A tryptophan in a helix gives this binding site its most recognizable feature: a broad, greasy aromatic surface in a neighbourhood that is otherwise rich in acidic and polar side chains. It belongs to a bacterial DUF86 domain-containing protein, and the sequence used here may be only one domain of it. The binder is an antibody Fv, a heavy and a light variable domain. Every structure and every binding outcome on this page is computed, not measured.

Target: MDFAAFRSEPKTIAAVERKLQVISEAAVRLGTQADVLCPGLPWHNIRGIGNWLRHQYDRVDIETLWNTVTDDLPPLKVAVDRALNTPPPA

Starting binder: VH: EVQLVESGGGLVQPGGSLRLSCAASGFTLGYPYMSWVRQAPGKGLEWVATIRAITGRTYYLDSVKGRFTISRDSSKNTLYLQMNSLRAEDTAVYYCAPGTGGKRLYWGQGTLVTVSS VL: DIQMTQSPSSLSASVGDRVTITCKASQNVDIRLAWYQQKPGKAPKTLIYLASDLHTGVPSRFSGSGSGTDFTLTISSLQPEDFATYFCLQRNSHPRTFGQGTKVEIK

Predicted structure:
């Protein structure tokens, strides 16, 4: 799917927004435990996604959602997967 | 009102360093993209660096990689460009600009960097 | 890198004229193309984003069109405040790249 197709897909856009909101809410609920489990990830910014979706710009622009899904989520998933496979310190 | 104000420009010798600042007011830095764009005297616009707010990921013009570092400080609501190993060809007005579209975004006024011996 | 070529490099026009500026990308950039206006000694202003969407406060005489590799900025009836240099920028790929600019001058 390219950007123009994404822009014209209201259901896909809504699904992406919902998934980002769920990720942000999960990060808020984990609090500082997220930093212990997956150190080095930008948890402050991840927790703030919900506010960007709701409040700071009447709507998050579609180019930003696309860039987040295509550029930010894959490296984030790799980092989380790596952290979950690393034993916690004693 | 949203405002972006660049500062930190000046005259520096080749090989020197400067740190440019872009102070944001009227909104909180957490913008999806923030960029530095430059314009050499009498020349066109050139994209220099971008930082993504959500992940902190950065992108650079090839000729400045390893010499320039873009960063932000959310507590000061400020975007930075650390410029090391400056060369004469880095002489330009540097603008703080949004990396993506947005209805309420403005370019800053620019800060002049002159690199000469 | 994606090269952006603007045409013409400069033009002369009178108030009330219809002005068309083109921007051609060396590779597909989808609709992720923006247009900027710059007056001498001033910072650039965003006119259009996503090829055709007007930035807030931009007069409706400005319009953009195109996708893929060929893009057009049109000023339907040139006004005295529109004499400036215009740049396109592709935002599809890194590094992001500007066109060389088009200077619109008084005839």

Residues are numbered sequentially along each chain, not by an antibody scheme. The tryptophan is Trp52 of the target, and heavy-chain Ile54 lies against it and target Ile49. Nearby, heavy-chain CDR-H1 and CDR-H2 meet target Asn67, Asp71 and Asp72. The light chain covers the other side, where target Phe3, Arg7 and Glu63 meet light Asp30, Ile31, Arg32, Leu50, Asp53 and Arg91. The starting binder is the first parent.

The first mutant carries two heavy-chain mutations, p.Pro32Tyr in CDR-H1 and p.Arg52Tyr in CDR-H2. In the parent, Pro32 has no lasting contact with the target, while Arg52 lies against target Asn67 and Asp72 and forms a salt bridge with Asp72. The model gives the pair a predicted gain, so this mutant becomes the parent. Heavy Tyr32 now hydrogen-bonds to target Asp58, and heavy Tyr52 touches Asn67 and Asp71, with a hydrogen bond to Asp71. A likely reason is that tyrosine offers both an aromatic ring and a polar group to this mixed surface, but the two mutations cannot be credited separately.

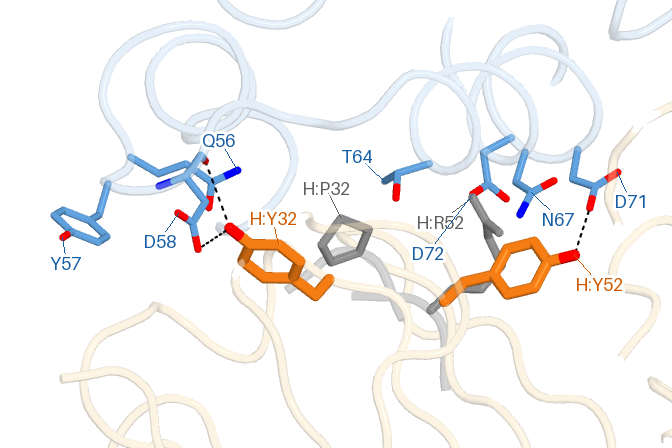
Heavy p.Arg52Tyr and p.Pro32Tyr, with the old side chains in gray, the new ones in orange and target residues Gln56, Tyr57, Asp58, Thr64, Asn67, Asp71 and Asp72 in blue. These views use one predicted model apiece and draw its polar contacts as dashes; the text counts only contacts that most of the models share.

The next mutant joins heavy p.Thr55Asp in CDR-H2 with light p.Leu50Glu in CDR-L2. Heavy Thr55 touches target Asp72 and hydrogen-bonds to it; light Leu50 rests against target Phe3, Arg7 and Glu63. This mutant is predicted to bind much more weakly, and the parent stays. Neither new side chain is placed reliably, so no new contacts can be read. Both mutations bring a negative charge close to an acidic target residue, and repulsion probably contributes, though the pair does not show which one matters more.

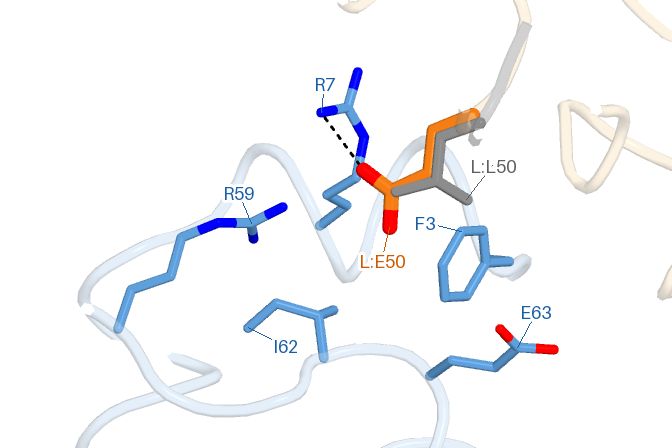
Light p.Leu50Glu, drawn with target residues Phe3, Arg7, Arg59, Ile62 and Glu63.

A single light-chain mutation follows, p.Arg91Pro in CDR-L3. Arg91 forms a salt bridge with target Glu63. By the model, the mutant is less likely to bind, and the parent is kept. The position of Pro91 is uncertain, but proline has no charge with which to replace the salt bridge, which probably explains the loss.

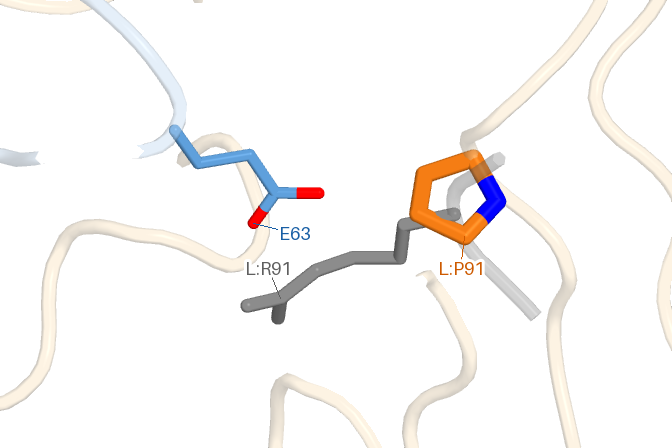
Light p.Arg91Pro, drawn with target residue Glu63.

Two heavy-chain mutations come together in the next mutant: p.Tyr31Leu in CDR-H1 and p.Thr55Ser in CDR-H2. Tyr31 lies against target Trp52 and also hydrogen-bonds to it through its backbone, while Thr55 touches and hydrogen-bonds to target Asp72. The result is a predicted loss, and the parent does not change. Leu31 still touches Trp52 but without the backbone hydrogen bond, and Ser55 keeps both of Thr55's interactions. Elsewhere, heavy Arg57 loses its salt bridge with Asp72. Those two missing polar interactions may account for the result, but it cannot be assigned to either mutation.

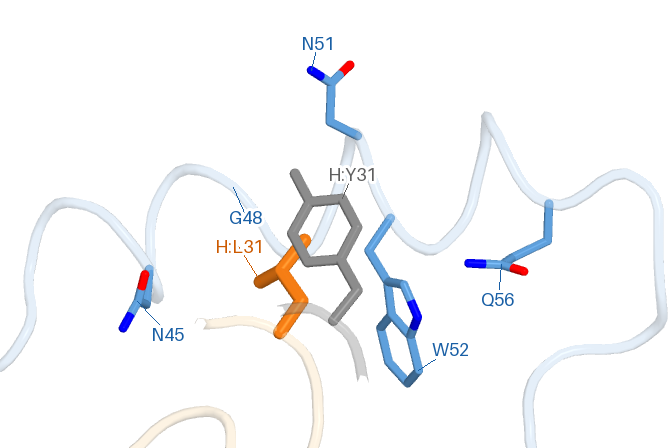
Heavy p.Tyr31Leu, drawn with target residues Asn45, Gly48, Asn51, Trp52 and Gln56.

Light p.Arg32Tyr, in CDR-L1, is tested alone. Arg32 is busy in the parent: it touches target Phe3, forms a salt bridge with Glu63 and hydrogen-bonds to Asn67. The predicted loss is large, so the parent stands. No dependable position emerges for Tyr32. The likely problem is charge, since tyrosine cannot supply the positive partner that Glu63 has in the parent.

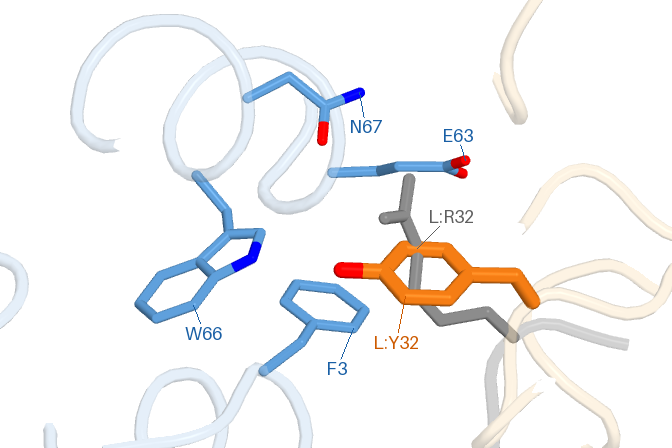
Light p.Arg32Tyr, drawn with target residues Phe3, Glu63, Trp66 and Asn67.

The same light-chain position changes again in a mutant that combines light p.Arg32Met with heavy p.Arg57Lys in CDR-H2. Light Arg32 has the contacts just described. Heavy Arg57 forms a salt bridge with target Asp72 and hydrogen-bonds to the backbone of Asp71. This mutant is predicted to bind more weakly than the parent, which remains in place. Neither replacement settles into a reliable position. Methionine removes the charge facing Glu63, whereas lysine keeps a positive charge at position 57, so the light-chain mutation is the easier one to explain; the pair still does not isolate it.

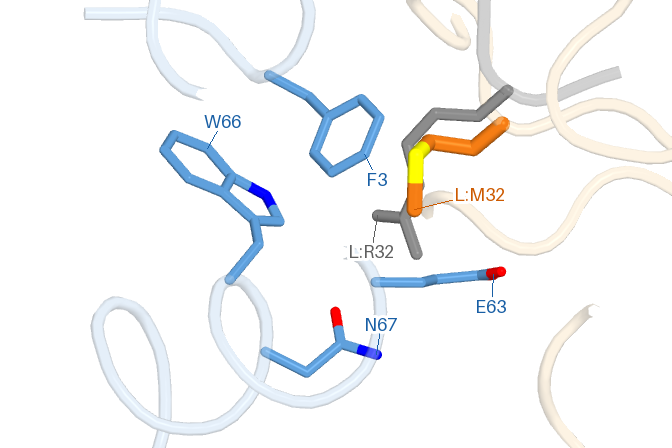
Light p.Arg32Met, drawn with target residues Phe3, Glu63, Trp66 and Asn67.

Next, heavy p.Tyr31Lys and p.Tyr33Lys place two lysines in CDR-H1. Tyr31 has its contact and backbone hydrogen bond with target Trp52. Tyr33 rests against target Thr64 and Asn67 and hydrogen-bonds to the backbone of Thr68. The model returns a predicted loss, leaving the parent as it was. Neither lysine is confidently placed. Both tyrosines' aromatic surface is gone, which may matter, but the contacts give no firm explanation and the two positions cannot be separated.

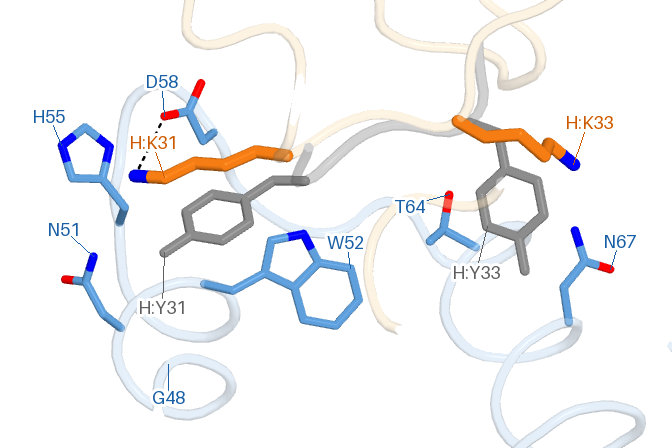
Heavy p.Tyr31Lys and p.Tyr33Lys, drawn with target residues Gly48, Asn51, Trp52, His55, Asp58, Thr64 and Asn67.

Heavy p.Ile54Gln tests the CDR-H2 residue that faces the tryptophan. Ile54 lies against target Asn45, Ile49 and Trp52, and its backbone hydrogen-bonds to Asn45. The glutamine mutant is less likely to bind, by the model, and the parent is retained. Gln54 keeps the backbone hydrogen bond and still touches Ile49 and Trp52, but its contact with Asn45 disappears, as does heavy Tyr31's backbone hydrogen bond to Trp52. A polar side chain is probably a poorer match than isoleucine for the nonpolar surface of Ile49 and Trp52.

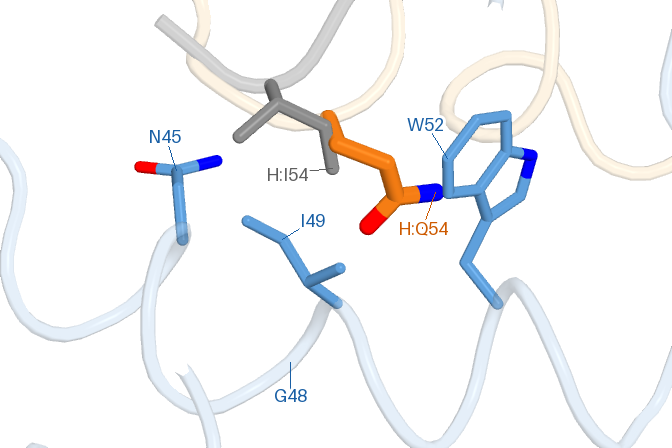
Heavy p.Ile54Gln, drawn with target residues Asn45, Gly48, Ile49 and Trp52.

Heavy p.Tyr33His returns to CDR-H1, where Tyr33 touches target Thr64 and Asn67 and hydrogen-bonds to the backbone of Thr68. Predicted binding is essentially unchanged, and the parent is not replaced. His33 touches the same two residues and hydrogen-bonds to Asn67 instead. Meanwhile heavy Tyr52 loses its interactions with Asp71, and heavy Ile54 its contact with Asn45. Histidine is also aromatic and polar, which may be why it can stand in for tyrosine here.

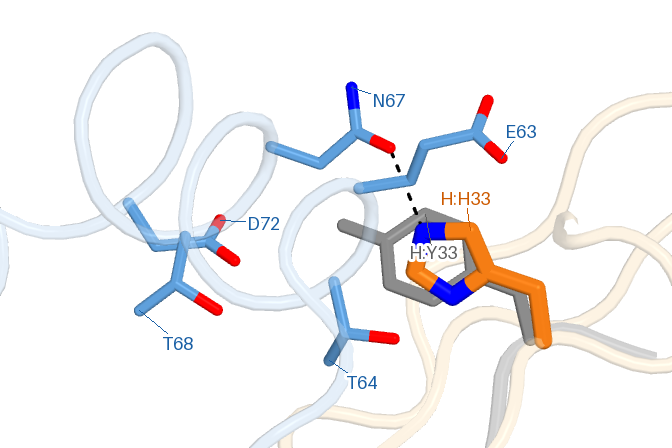
Heavy p.Tyr33His, drawn with target residues Glu63, Thr64, Asn67, Thr68 and Asp72.

Another mutant pairs heavy p.Tyr33Asp with light p.Tyr49Trp, a framework mutation. Heavy Tyr33 has the contacts given above, and light Tyr49 has no lasting contact with the target. The pair is predicted to bind more tightly and becomes the parent. Heavy Asp33 touches Thr64 and hydrogen-bonds to Asn67, light Trp49 makes only marginal contact with target Arg7 and Glu63, and heavy Tyr59 gains a hydrogen bond to Asp71. A small, polar aspartate plausibly suits Thr64 and Asn67, but the gain belongs to the pair.

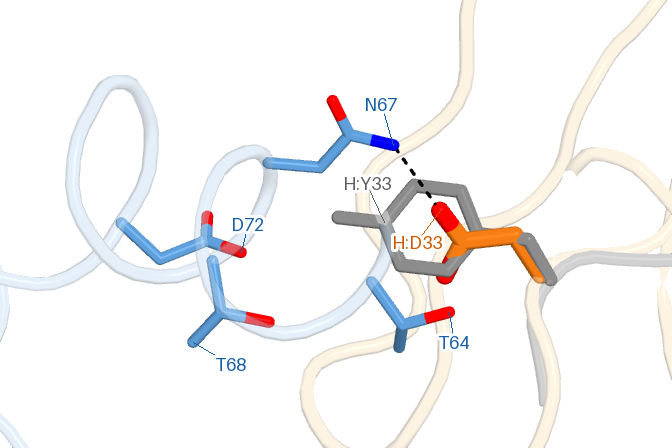
Heavy p.Tyr33Asp, drawn with target residues Thr64, Asn67, Thr68 and Asp72.

Heavy p.Tyr31Asp and p.Tyr52Trp are made together on this new parent. Tyr31 touches target Trp52 and His55 and has its backbone hydrogen bond to Trp52; Tyr52 touches Asn67 and Asp71 and hydrogen-bonds to Asp71. The outcome is a large predicted loss, and the parent holds. Asp31 keeps the Trp52 interactions but not the His55 contact, while Trp52 of the heavy chain touches only Asn67. Heavy Asp33 also loses Thr64. The missing polar link to Asp71 may be part of the cause, with the two mutations' shares unknown.

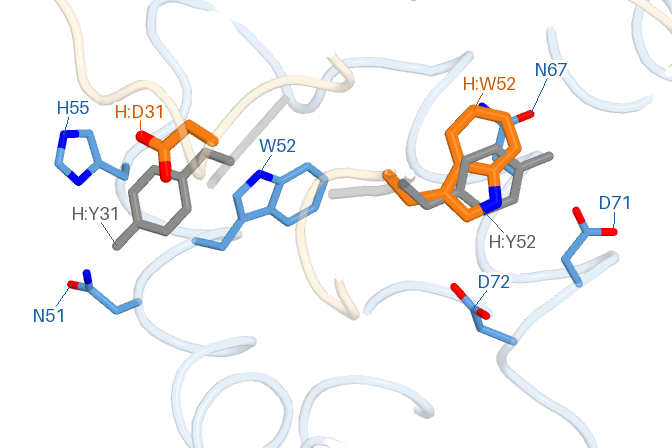
Heavy p.Tyr31Asp and p.Tyr52Trp, drawn with target residues Asn51, Trp52, His55, Asn67, Asp71 and Asp72.

Heavy p.Tyr31Arg then changes position 31 alone, starting from the same tyrosine contacts with target Trp52 and His55. The model predicts a gain, and the arginine mutant is the new parent. Arg31 lies against target Gln56. Around it, heavy Gly30 takes up a backbone hydrogen bond to Trp52, heavy Tyr32 reaches Asp61 and heavy Ile54 reaches Thr64, while Ile54 loses its interactions with Asn45 and heavy Thr100 a hydrogen bond to Asp61. A long, polar side chain can suit glutamine, but with contacts both won and lost, the reason for the gain is not clear.

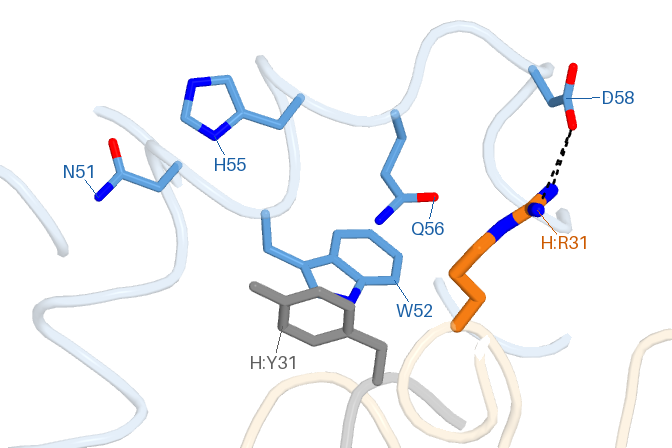
Heavy p.Tyr31Arg, drawn with target residues Asn51, Trp52, His55, Gln56 and Asp58.

Heavy p.Tyr52Arg restores the starting residue at position 52. In the parent, Tyr52 touches target Asn67 and Asp71 and hydrogen-bonds to Asp71. The mutant is predicted to bind far more weakly, so the parent is unchanged. Yet Arg52 touches Asn67 and Asp72 and forms salt bridges with both Asp71 and Asp72. The contacts alone would not foretell this loss; perhaps the added charge pairing does not make up for the lost aromatic ring.

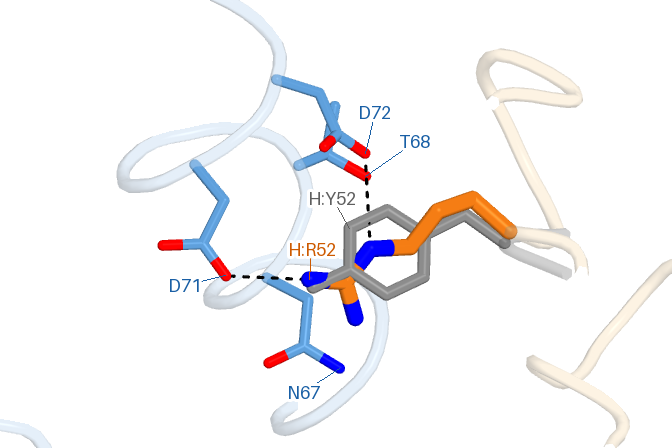
Heavy p.Tyr52Arg, drawn with target residues Asn67, Thr68, Asp71 and Asp72.

Heavy p.Arg104Tyr lies in CDR-H3, at a position with no lasting target contact in the parent. This mutant is more likely to bind, by the model, and becomes the parent. Tyr104 does not touch the target either. The changes are elsewhere: heavy Tyr52 also reaches Asp72, heavy Arg57 moves from Asp71 to Pro42, heavy Tyr59 hydrogen-bonds to Asp72 instead of Asp71, and light Trp49 loses a hydrogen bond to Glu63. An indirect effect is possible, but the contacts do not explain it.

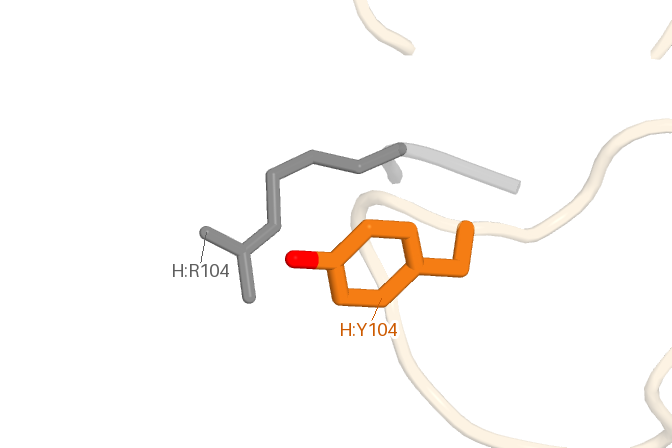
Heavy p.Arg104Tyr, with the old binder laid onto the new pose and no target residue close enough to be drawn.

Heavy p.Tyr52Gln and p.Ala53Ile alter neighbouring CDR-H2 residues. Tyr52 touches target Asn67, Asp71 and Asp72 and hydrogen-bonds to Asp71, while Ala53 has only marginal contact with Trp52 and Thr64. The predicted loss is large, and the parent survives. Gln52 keeps the hydrogen bond but none of the other contacts, and Ile53 adds only a marginal touch on Asn45. Heavy Asp33 and Ile54 both lose Thr64. Losing the aromatic ring at position 52 probably hurts, though Ile53 may contribute.

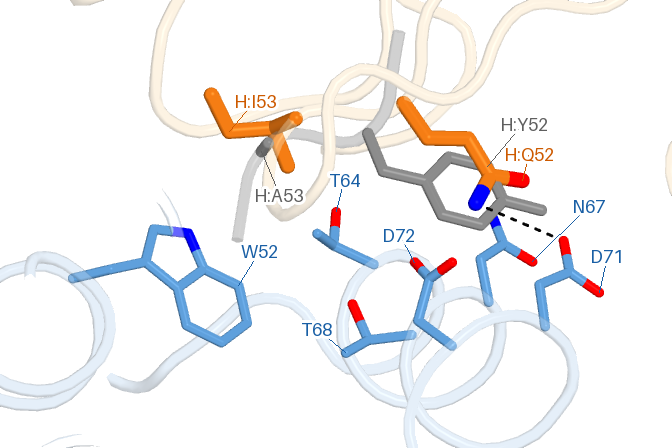
Heavy p.Tyr52Gln and p.Ala53Ile, drawn with target residues Trp52, Thr64, Asn67, Thr68, Asp71 and Asp72.

The best design overall is therefore the heavy p.Arg104Tyr mutant. It combines heavy Arg31, Tyr32, Asp33, Tyr52 and Tyr104 with light Trp49, and has a large predicted gain over the starting binder.

Final binder: VH: EVQLVESGGGLVQPGGSLRLSCAASGFTLGRYDMSWVRQAPGKGLEWVATIYAITGRTYYLDSVKGRFTISRDSSKNTLYLQMNSLRAEDTAVYYCAPGTGGKYLYWGQGTLVTVSS VL: DIQMTQSPSSLSASVGDRVTITCKASQNVDIRLAWYQQKPGKAPKTLIWLASDLHTGVPSRFSGSGSGTDFTLTISSLQPEDFATYFCLQRNSHPRTFGQGTKVEIK

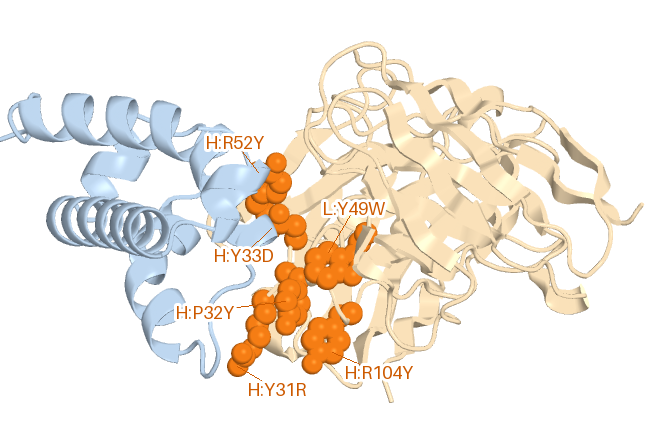
The whole final complex, with the target in pale blue, the binder in pale orange and the side chains that differ from the start as orange spheres.

What this target wants, as far as the predictions go, is a nonpolar contact at its tryptophan, surrounded by well-placed polar and charged partners. Heavy position 54 favors isoleucine against Ile49 and Trp52; glutamine alone is worse. Heavy position 52 favors tyrosine beside Asn67, Asp71 and Asp72. Arginine alone costs a great deal there despite its salt bridges, and tryptophan and glutamine appear only in pairs with large losses. On the light chain, arginines at 32 and 91 answer Glu63, and losing either charge is unfavorable. Position 50 is best left as leucine, since glutamate there, close to Glu63, has been tried only in a losing pair.

Other preferences are less certain. Arginine at heavy 31 improves on tyrosine, whereas leucine, lysine and aspartate fail only in combinations. Aspartate at heavy 33 arrives in a favorable pair, histidine matches tyrosine, and lysine appears only in a losing pair. Threonine at heavy 55 and arginine at heavy 57 both engage Asp72 and are sensible to keep, though their replacements were never tested alone. Above all, the predictions advise against putting negative charge next to the target's acids without a compensating contact, and against judging a mutation by its salt bridges alone.